The target is an acyl carrier protein from Actinomycetes: MSDVLTRLAQIISEVVGPDFLLDVEITRETTFSDDLGLESIEFVALADKLRAHYDVDLVGFLADMDIDEIMAMSVGRLADHIEMAAARG

The starting binder is a nanobody, numbered sequentially along its chain: QVQLQESGGGLVQAGGSLRLSCAASGSISLFNSVGWYRQAPGKLRELVAAILKNGGTRYADSVKGRFTISRDNAKNTVYLQMNSLKAEDTAVYYCNAHVDLGWFEMDYWGQGTQVTVSS

The predicted pose of the binder on its target:
Amino acid sequence: MSDVLTRLAQIISEVVGPDFLLDVEITRETTFSDDLGLESIEFVALADKLRAHYDVDLVGFLADMDIDEIMAMSVGRLADHIEMAAARG
Amino acid sequence: QVQLQESGGGLVQAGGSLRLSCAASGSISLFNSVGWYRQAPGKLRELVAAILKNGGTRYADSVKGRFTISRDNAKNTVYLQMNSLKAEDTAVYYCNAHVDLGWFEMDYWGQGTQVTVSS
């Protein structure tokens, strides 16, 4: 598990809280739509943390995707985006 | 990126018909709703017609019986058949797609196509 993936999983855990993760393991394949099921307020909190920690615009990232990609979006896909943005900067 | 491209607008005489098309870049069946809004000069944008994920349709009272919304999922396209057009239907018509995944909610808009109904 990459350093970014590990940190991202920790940030998600902070946002959703420990009771939620009793039944959910966060891996590269974990999806936002089917596995995490964030509420909109939790998603906003995640977006805020990613901007603070990585200078990443999560809303903008999703806005650049087609609907099929958004529906299938995984923690791994987001981690890869964060790594690519860091490598370019 | 979700893209919506309208076509089929133009100038038509009152009583005439037009068919608007909205082509989407992704799978149109994945949106919670897809439909049409319109905005005439000096007026607020208003809903004209929408088709929901489950196939249900909604229409503004002013267009019921005259306009028909439909979709073709294989072509990722939504259509608005506009019959018995009136001068009051003159507006820019915008395709709209709405997604609400709980965690992510967004409205997507086309650039609009002008419909002008002359008397």

Every structure and binding outcome here is a computed prediction, with no affinity measurement behind it.

Problem: What does Phe104Ile, in the binder's CDR3 loop, do to the starting design?

Solution: Predicted affinity decreases. Phe104 rests against the target's Leu62 and Ile70, whereas the mutant cannot be placed reliably on the target. Both side chains are hydrophobic, and without a dependable pose the cause stays open.

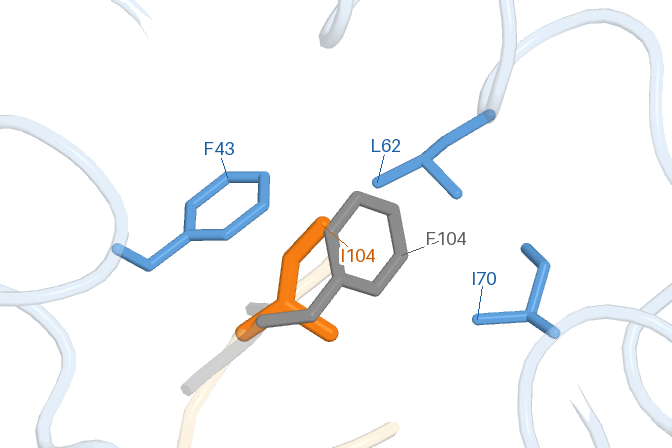
Phe104Ile beside the target's Phe43, Leu62 and Ile70, with the old side chain gray, the new one orange and target residues blue. In every panel, a dashed line is a polar contact in that particular model; the discussion ignores those that don't recur across predictions.

Problem: How does Asp107Thr, further along CDR3, compare?

Solution: It is predicted to improve binding, and the mutant becomes the working design. Neither side chain holds a steady contact, and the binder's Gln1 loses a backbone hydrogen bond to the target's Asp66, so contacts do not explain the gain. Removing a negative charge may ease repulsion from this acidic target.

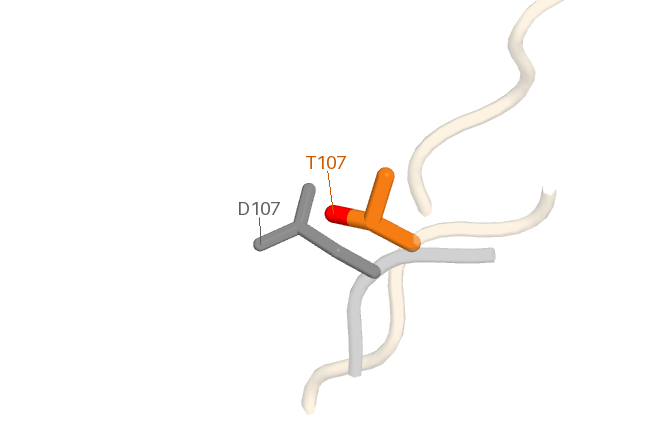
Asp107Thr, with no target residue near enough to draw.

Problem: What follows from Leu30Gly in CDR1?

Solution: Predicted affinity decreases sharply. Leu30 lies against the target's helical Ile67, Asp68 and Met71, while glycine keeps no lasting contact. The binder's Ser25 and Ser27 also lose their hydrogen bonds to the target's Asp66 and Asp68, respectively. Removing the side chain probably both uncovers a hydrophobic patch and loosens the loop.

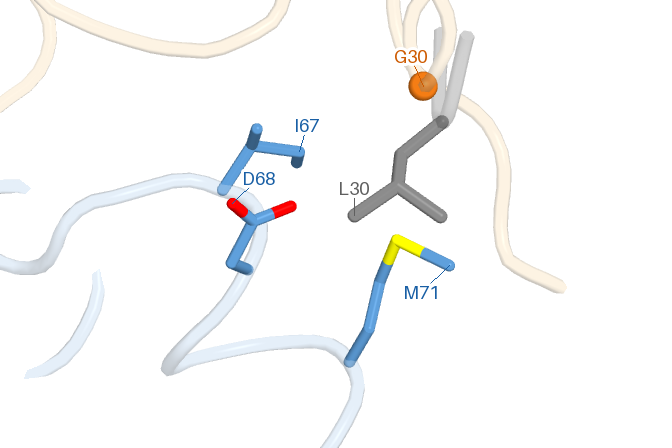
Leu30Gly beside the target's Ile67, Asp68 and Met71.

Problem: How does the working design respond to Gly26His in CDR1?

Solution: The mutant is expected to be a weaker binder. Gly26 hydrogen-bonds through its backbone to the target's Asp66; histidine also bonds to Asp66 and presses against it and Ile67. But the binder's Val2 and Ser25 lose hold of Asp66, and its Gln1 loses a backbone bond to the target's Asp64. A side chain here seems to disturb its neighbours.

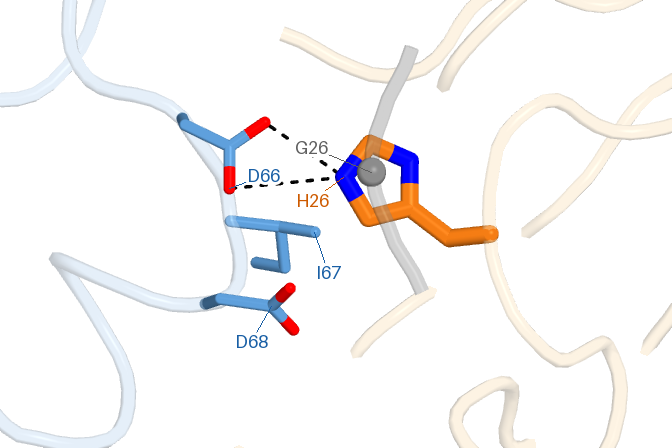
Gly26His beside the target's Asp66, Ile67 and Asp68.

Problem: What is the effect of Trp103Leu in CDR3?

Solution: It is predicted to impair binding severely. Trp103 nestles among the target's loop residues Phe32, Ser33 and Leu38 and its helical Phe43, Leu62 and Ile70. With leucine, no trustworthy complex emerges. Leucine is hydrophobic too, but probably too small to span this pocket as the broad indole ring does.

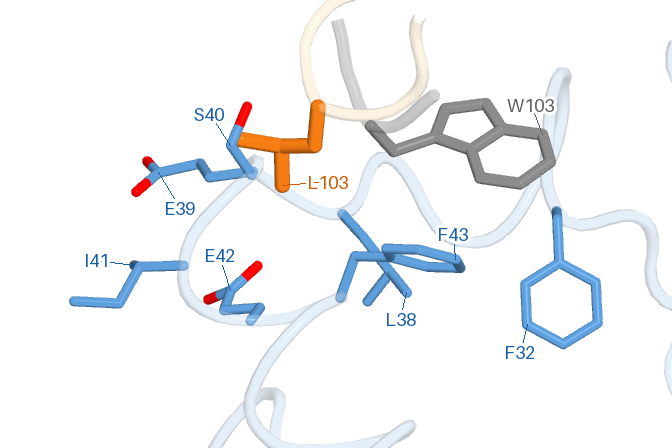
Trp103Leu, overlaid on the earlier pose, near the target's Phe32, Leu38 and Phe43.

Problem: What happens when Leu30Ala in CDR1 is paired with Met106Ile in CDR3?

Solution: Predicted affinity decreases. Alanine keeps leucine's contacts with the target's Ile67 and Met71 but not Asp68, and neither residue at 106 engages the target steadily. The binder's Ser25 and Ser27 lose their hydrogen bonds, although its Gln1 bonds to the target's Asp66 and its Phe104 reaches the target's Phe43. The lost bonds may matter, but neither edit can be singled out.

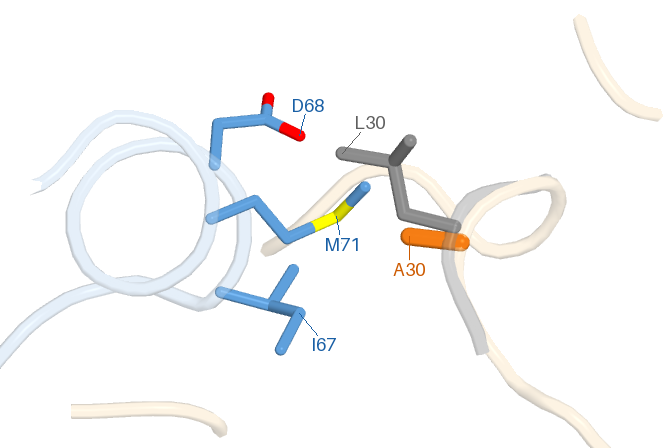
Leu30Ala beside the target's Ile67, Asp68 and Met71.

Problem: How do Gly26Asn and Trp103Asn fare together?

Solution: A much weaker binder is expected. Gly26's backbone bond to the target's Asp66 and Trp103's pocket contacts give way to an uncertain pose. Small, polar asparagine seems ill suited to a largely hydrophobic pocket, though either edit could contribute.

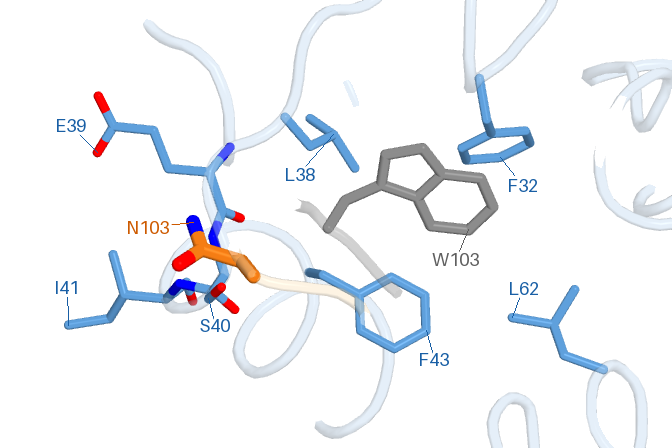
Trp103Asn, overlaid on the earlier pose, near the target's Phe32, Leu38, Phe43 and Leu62.

Problem: What about Ser27Asn in CDR1 together with Trp103Met?

Solution: Predicted affinity decreases steeply. In the working design, Ser27 bonds to the target's Asp68 through both backbone and side chain while Trp103 occupies the pocket; the mutant has no dependable placement. Flexible methionine may be a poor substitute for a rigid ring, but the two effects cannot be separated.

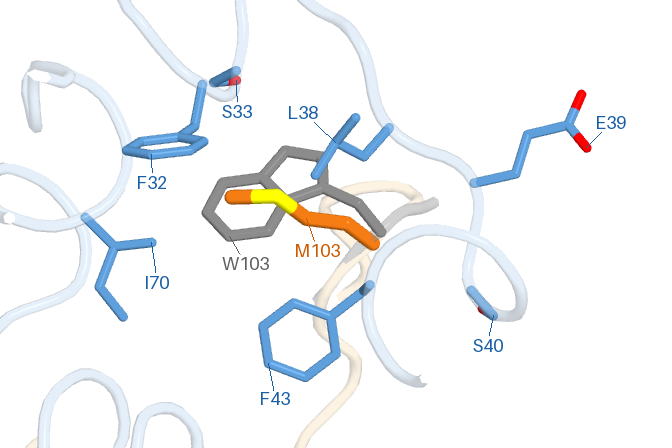
Trp103Met near the target's Phe32, Leu38, Phe43 and Ile70.

Problem: What does Trp103Arg do on its own?

Solution: This edit is predicted to impair binding greatly, and the modelled pose becomes unreliable. Arginine is large, and its charge complements the target overall. Yet tryptophan's partners, including the target's Phe32, Leu38 and Phe43, are mostly nonpolar, and burying a charge among them is likely costly.

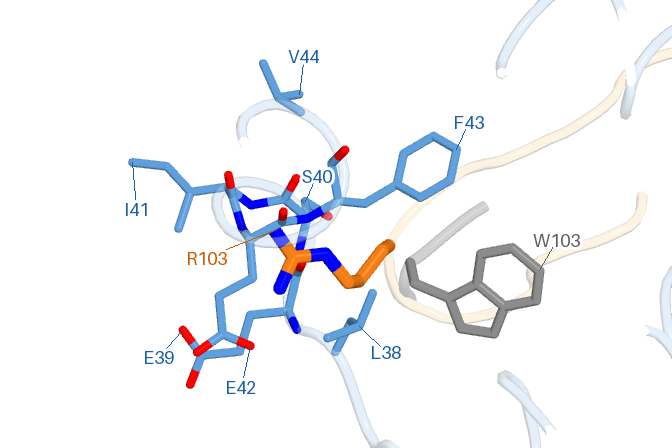
Trp103Arg, overlaid on the earlier pose, near the target's Leu38, Glu39, Glu42 and Phe43.

Problem: Where does Trp103Phe stand against the working design?

Solution: Predicted affinity decreases, though less than with leucine or arginine. Phenylalanine retains contact with the target's Phe32, Ser33, Leu38 and Phe43 but falls short of Leu62 and Ile70. An aromatic ring apparently suits the pocket, and tryptophan's larger one fills more of it.

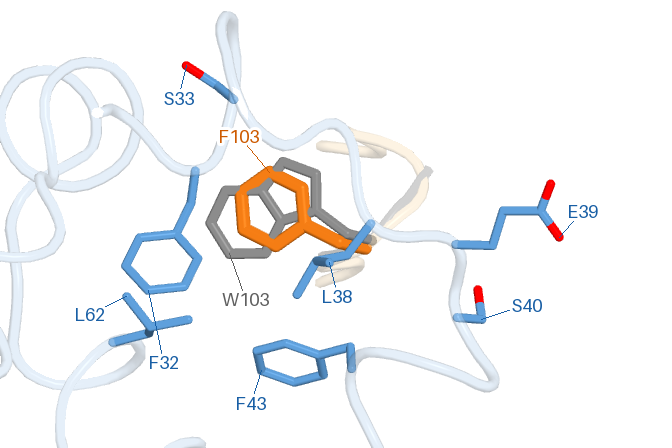
Trp103Phe near the target's Phe32, Leu38, Phe43 and Leu62.

Problem: What comes of Leu30Gln in CDR1?

Solution: The mutant is expected to bind more weakly. Glutamine still meets the target's Ile67 and Met71 but loses Asp68, and the binder's Ser25 no longer bonds to the target's Asp66. A polar amide is probably a poorer partner for those two hydrophobic side chains.

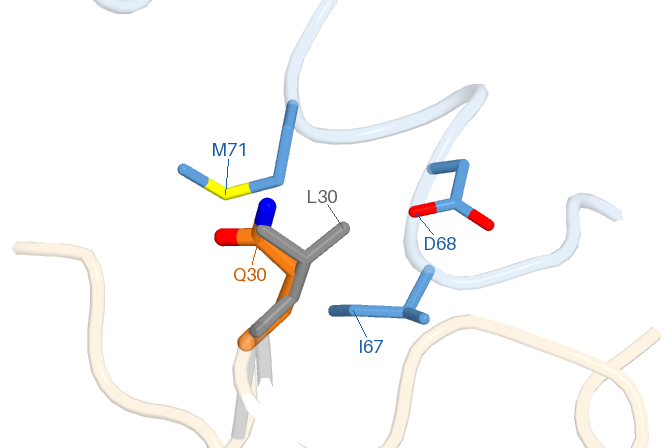
Leu30Gln beside the target's Ile67, Asp68 and Met71.

Problem: How does Ser27Ile change the prediction?

Solution: It is predicted to impair binding. Serine's hydrogen bonds to the target's Asp68 are replaced by simple packing, and the binder's Val2 and Ser25 lose the target's Asp66. New contacts, from the binder's Gln1, Leu101 and Phe104 to the target's Asp66, Ile70 and Phe43 respectively, do not compensate. The carboxylate of Asp68 presumably favors a hydroxyl over a hydrocarbon.

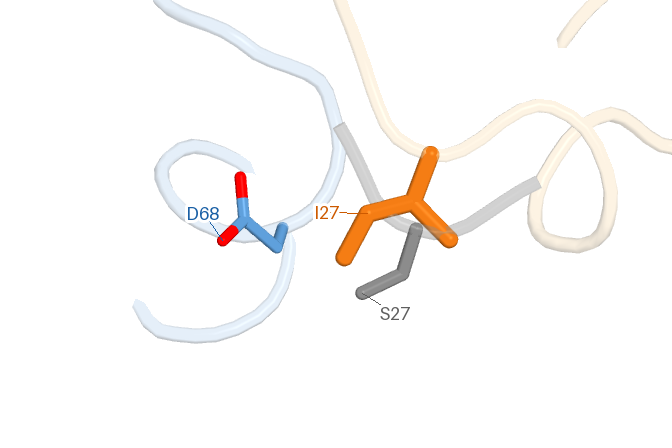
Ser27Ile beside the target's Asp68.

Problem: What does Phe104Leu do in CDR3?

Solution: Predicted affinity increases, making this the working design, with Thr107 retained. Leucine keeps phenylalanine's contact with the target's Leu62 and gives up Ile70. The contacts do not account for the gain, but they suggest that this position needs no aromatic ring.

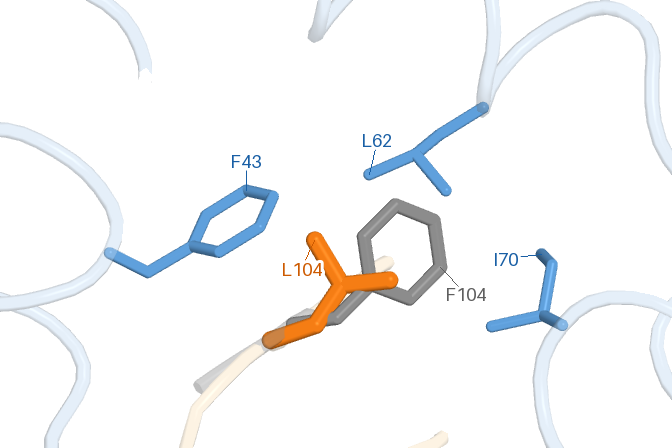
Phe104Leu beside the target's Phe43, Leu62 and Ile70.

Problem: What is the result of Gly102Ile in CDR3?

Solution: A far weaker binder is expected. Isoleucine preserves glycine's backbone hydrogen bond with the target's Ser40 and adds contact with Glu39. The binder's Met106 reaches the target's Ala63, while its Gln1 loses a backbone bond to the target's Met65. These shifts hardly explain so large a drop; perhaps the loop needs a backbone shape that glycine adopts more easily.

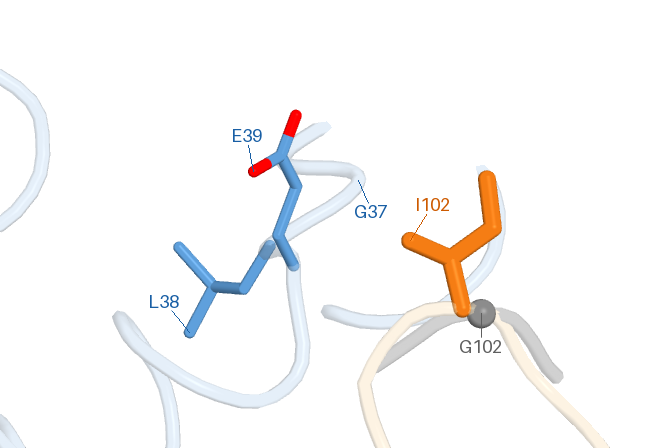
Gly102Ile beside the target's Gly37, Leu38 and Glu39.

Problem: How does Leu30Ala fare when combined with Phe31Tyr in CDR1?

Solution: The pair is predicted to improve binding, and both edits join the working design. Ala30 touches the target's Ile67 and Met71 but drops Asp68, and Tyr31 lies against Ile67 as phenylalanine did. The binder's Trp103 gains a backbone hydrogen bond with the target's Leu38, hinting that the nanobody settles differently. Neither edit is tested alone, so the credit belongs to the pair.

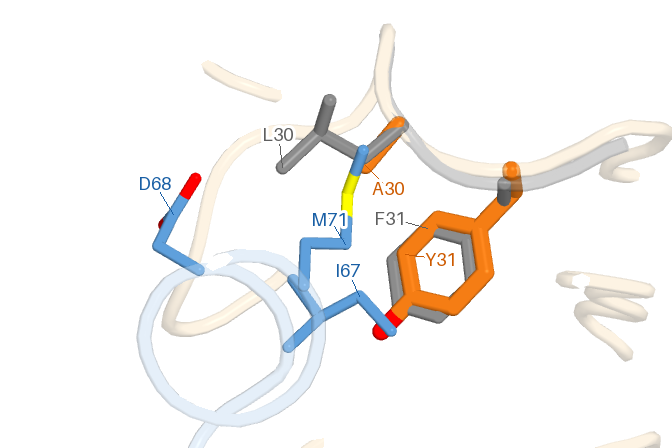
Leu30Ala and Phe31Tyr beside the target's Ile67, Asp68 and Met71.

Problem: What happens with Gly26Ser in CDR1?

Solution: Predicted affinity decreases heavily. Gly26 now only grazes the target's Asp66, Ile67 and Asp68, yet with serine the complex cannot be modelled with confidence. Taken with the histidine result, this suggests that glycine matters for the loop's shape or close approach more than for its own contacts.

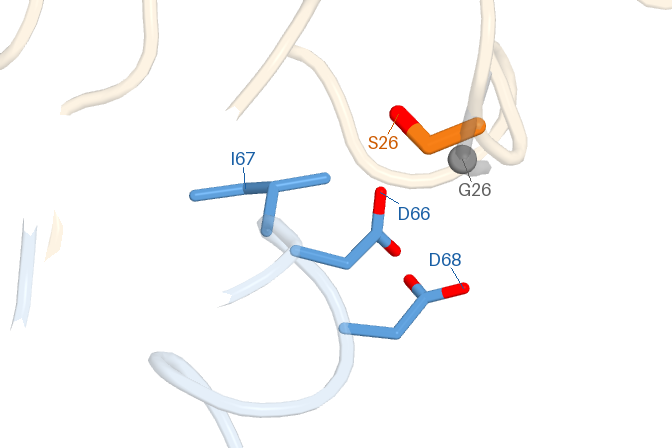
Gly26Ser beside the target's Asp66, Ile67 and Asp68.

Problem: How does Leu104Ile compare with the working design?

Solution: Predicted affinity is essentially unchanged, and leucine stays. Where leucine sits against the target's Leu62, isoleucine only brushes Leu62 and Phe43. The binder's Trp103 picks up Leu62 but loses its backbone bond with the target's Leu38, perhaps an even trade. Isoleucine fared worse in the starting design, so its effect seems to depend on the surrounding sequence.

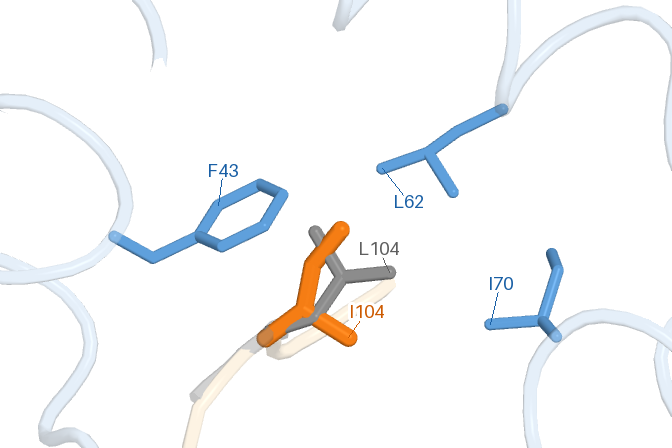
Leu104Ile beside the target's Phe43, Leu62 and Ile70.

Problem: What does Ala30Tyr bring to CDR1?

Solution: It is predicted to impair binding. Tyrosine adds the target's Asp68 to alanine's contacts with Ile67 and Met71, and the binder's Leu104 reaches the target's Ile70. However, the binder's Val2 loses Ile67, and its Trp103 loses a hydrogen bond to the target's Ser33. The bulky ring may nudge the nanobody out of its preferred position.

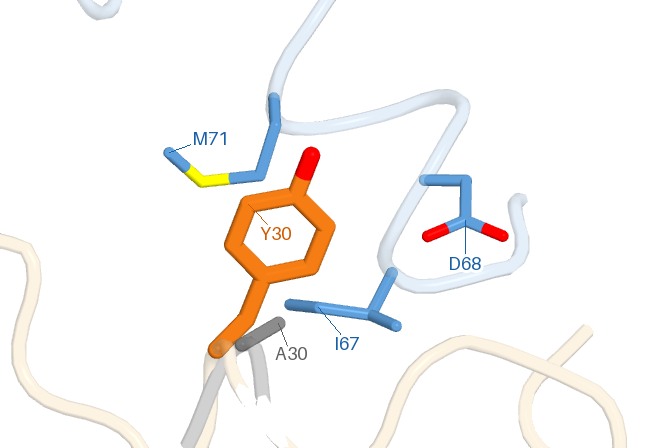
Ala30Tyr beside the target's Ile67, Asp68 and Met71.

Problem: What is the outcome of Trp103Ile?

Solution: The mutant is expected to be a much weaker binder, and its pose is uncertain. Here Trp103 contacts the target's Phe32, Ser33, Leu38, Phe43, Ile70 and Met73, with hydrogen bonds to Ser33 and the Leu38 backbone. Isoleucine has neither the indole's breadth nor its hydrogen-bond donor, which probably leaves the pocket poorly filled.

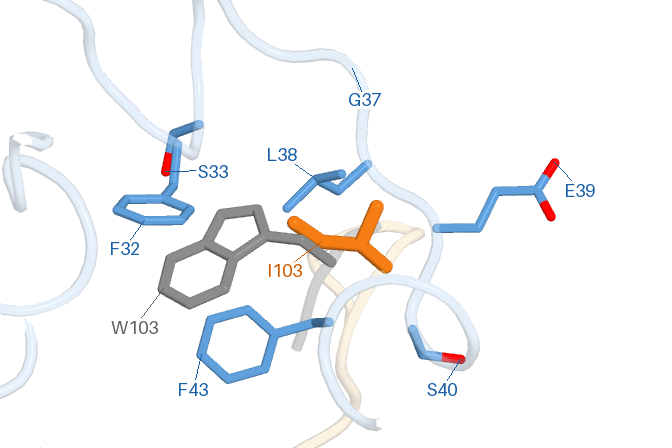
Trp103Ile, overlaid on the earlier pose, near the target's Phe32, Ser33, Leu38 and Phe43.

The best design overall carries Leu30Ala, Phe31Tyr, Phe104Leu and Asp107Thr. It has a confidently modelled interface and is predicted to bind far more strongly than the starting nanobody.

Its sequence is: QVQLQESGGGLVQAGGSLRLSCAASGSISAYNSVGWYRQAPGKLRELVAAILKNGGTRYADSVKGRFTISRDNAKNTVYLQMNSLKAEDTAVYYCNAHVDLGWLEMTYWGQGTQVTVSS

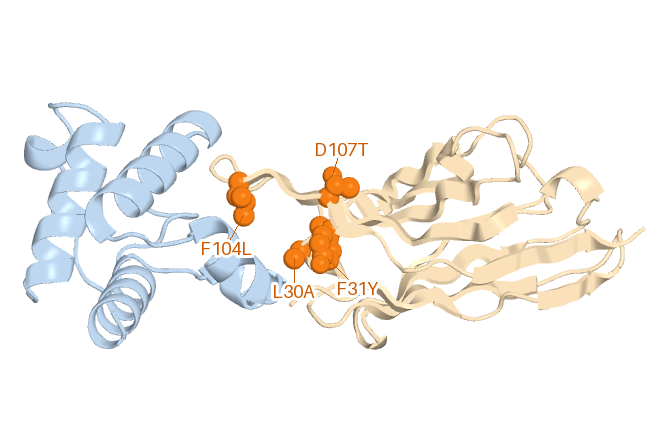
The final complex, with the target pale blue, the binder pale orange and the side chains that differ from the start as orange spheres.

The predictions favor, above all, tryptophan at binder position 103, filling the target's pocket around Phe32, Leu38, Phe43 and Ile70 and bonding to Ser33. Aliphatic or charged replacements fare very poorly, and even phenylalanine falls short. Beside it, they favor glycine at 102 and a medium hydrophobic side chain, such as leucine, at 104 against the target's Leu62.

The target's Ile67 and Met71 form a second patch, covered by the binder's Val2, Ala30, Tyr31, Val99 and Leu101. Position 30 does best with a nonpolar side chain: leucine, or alanine in the design carrying Tyr31. Glycine, glutamine and tyrosine are disfavored there. Along the acidic edge of this patch, the predictions favor keeping the binder's Ser25 and Ser27 as hydrogen-bond donors to the target's Asp66 and Asp68, and neutral threonine over aspartate at binder position 107. They weigh against replacing the binder's Gly26 or Gly102, even when the new side chain adds contacts.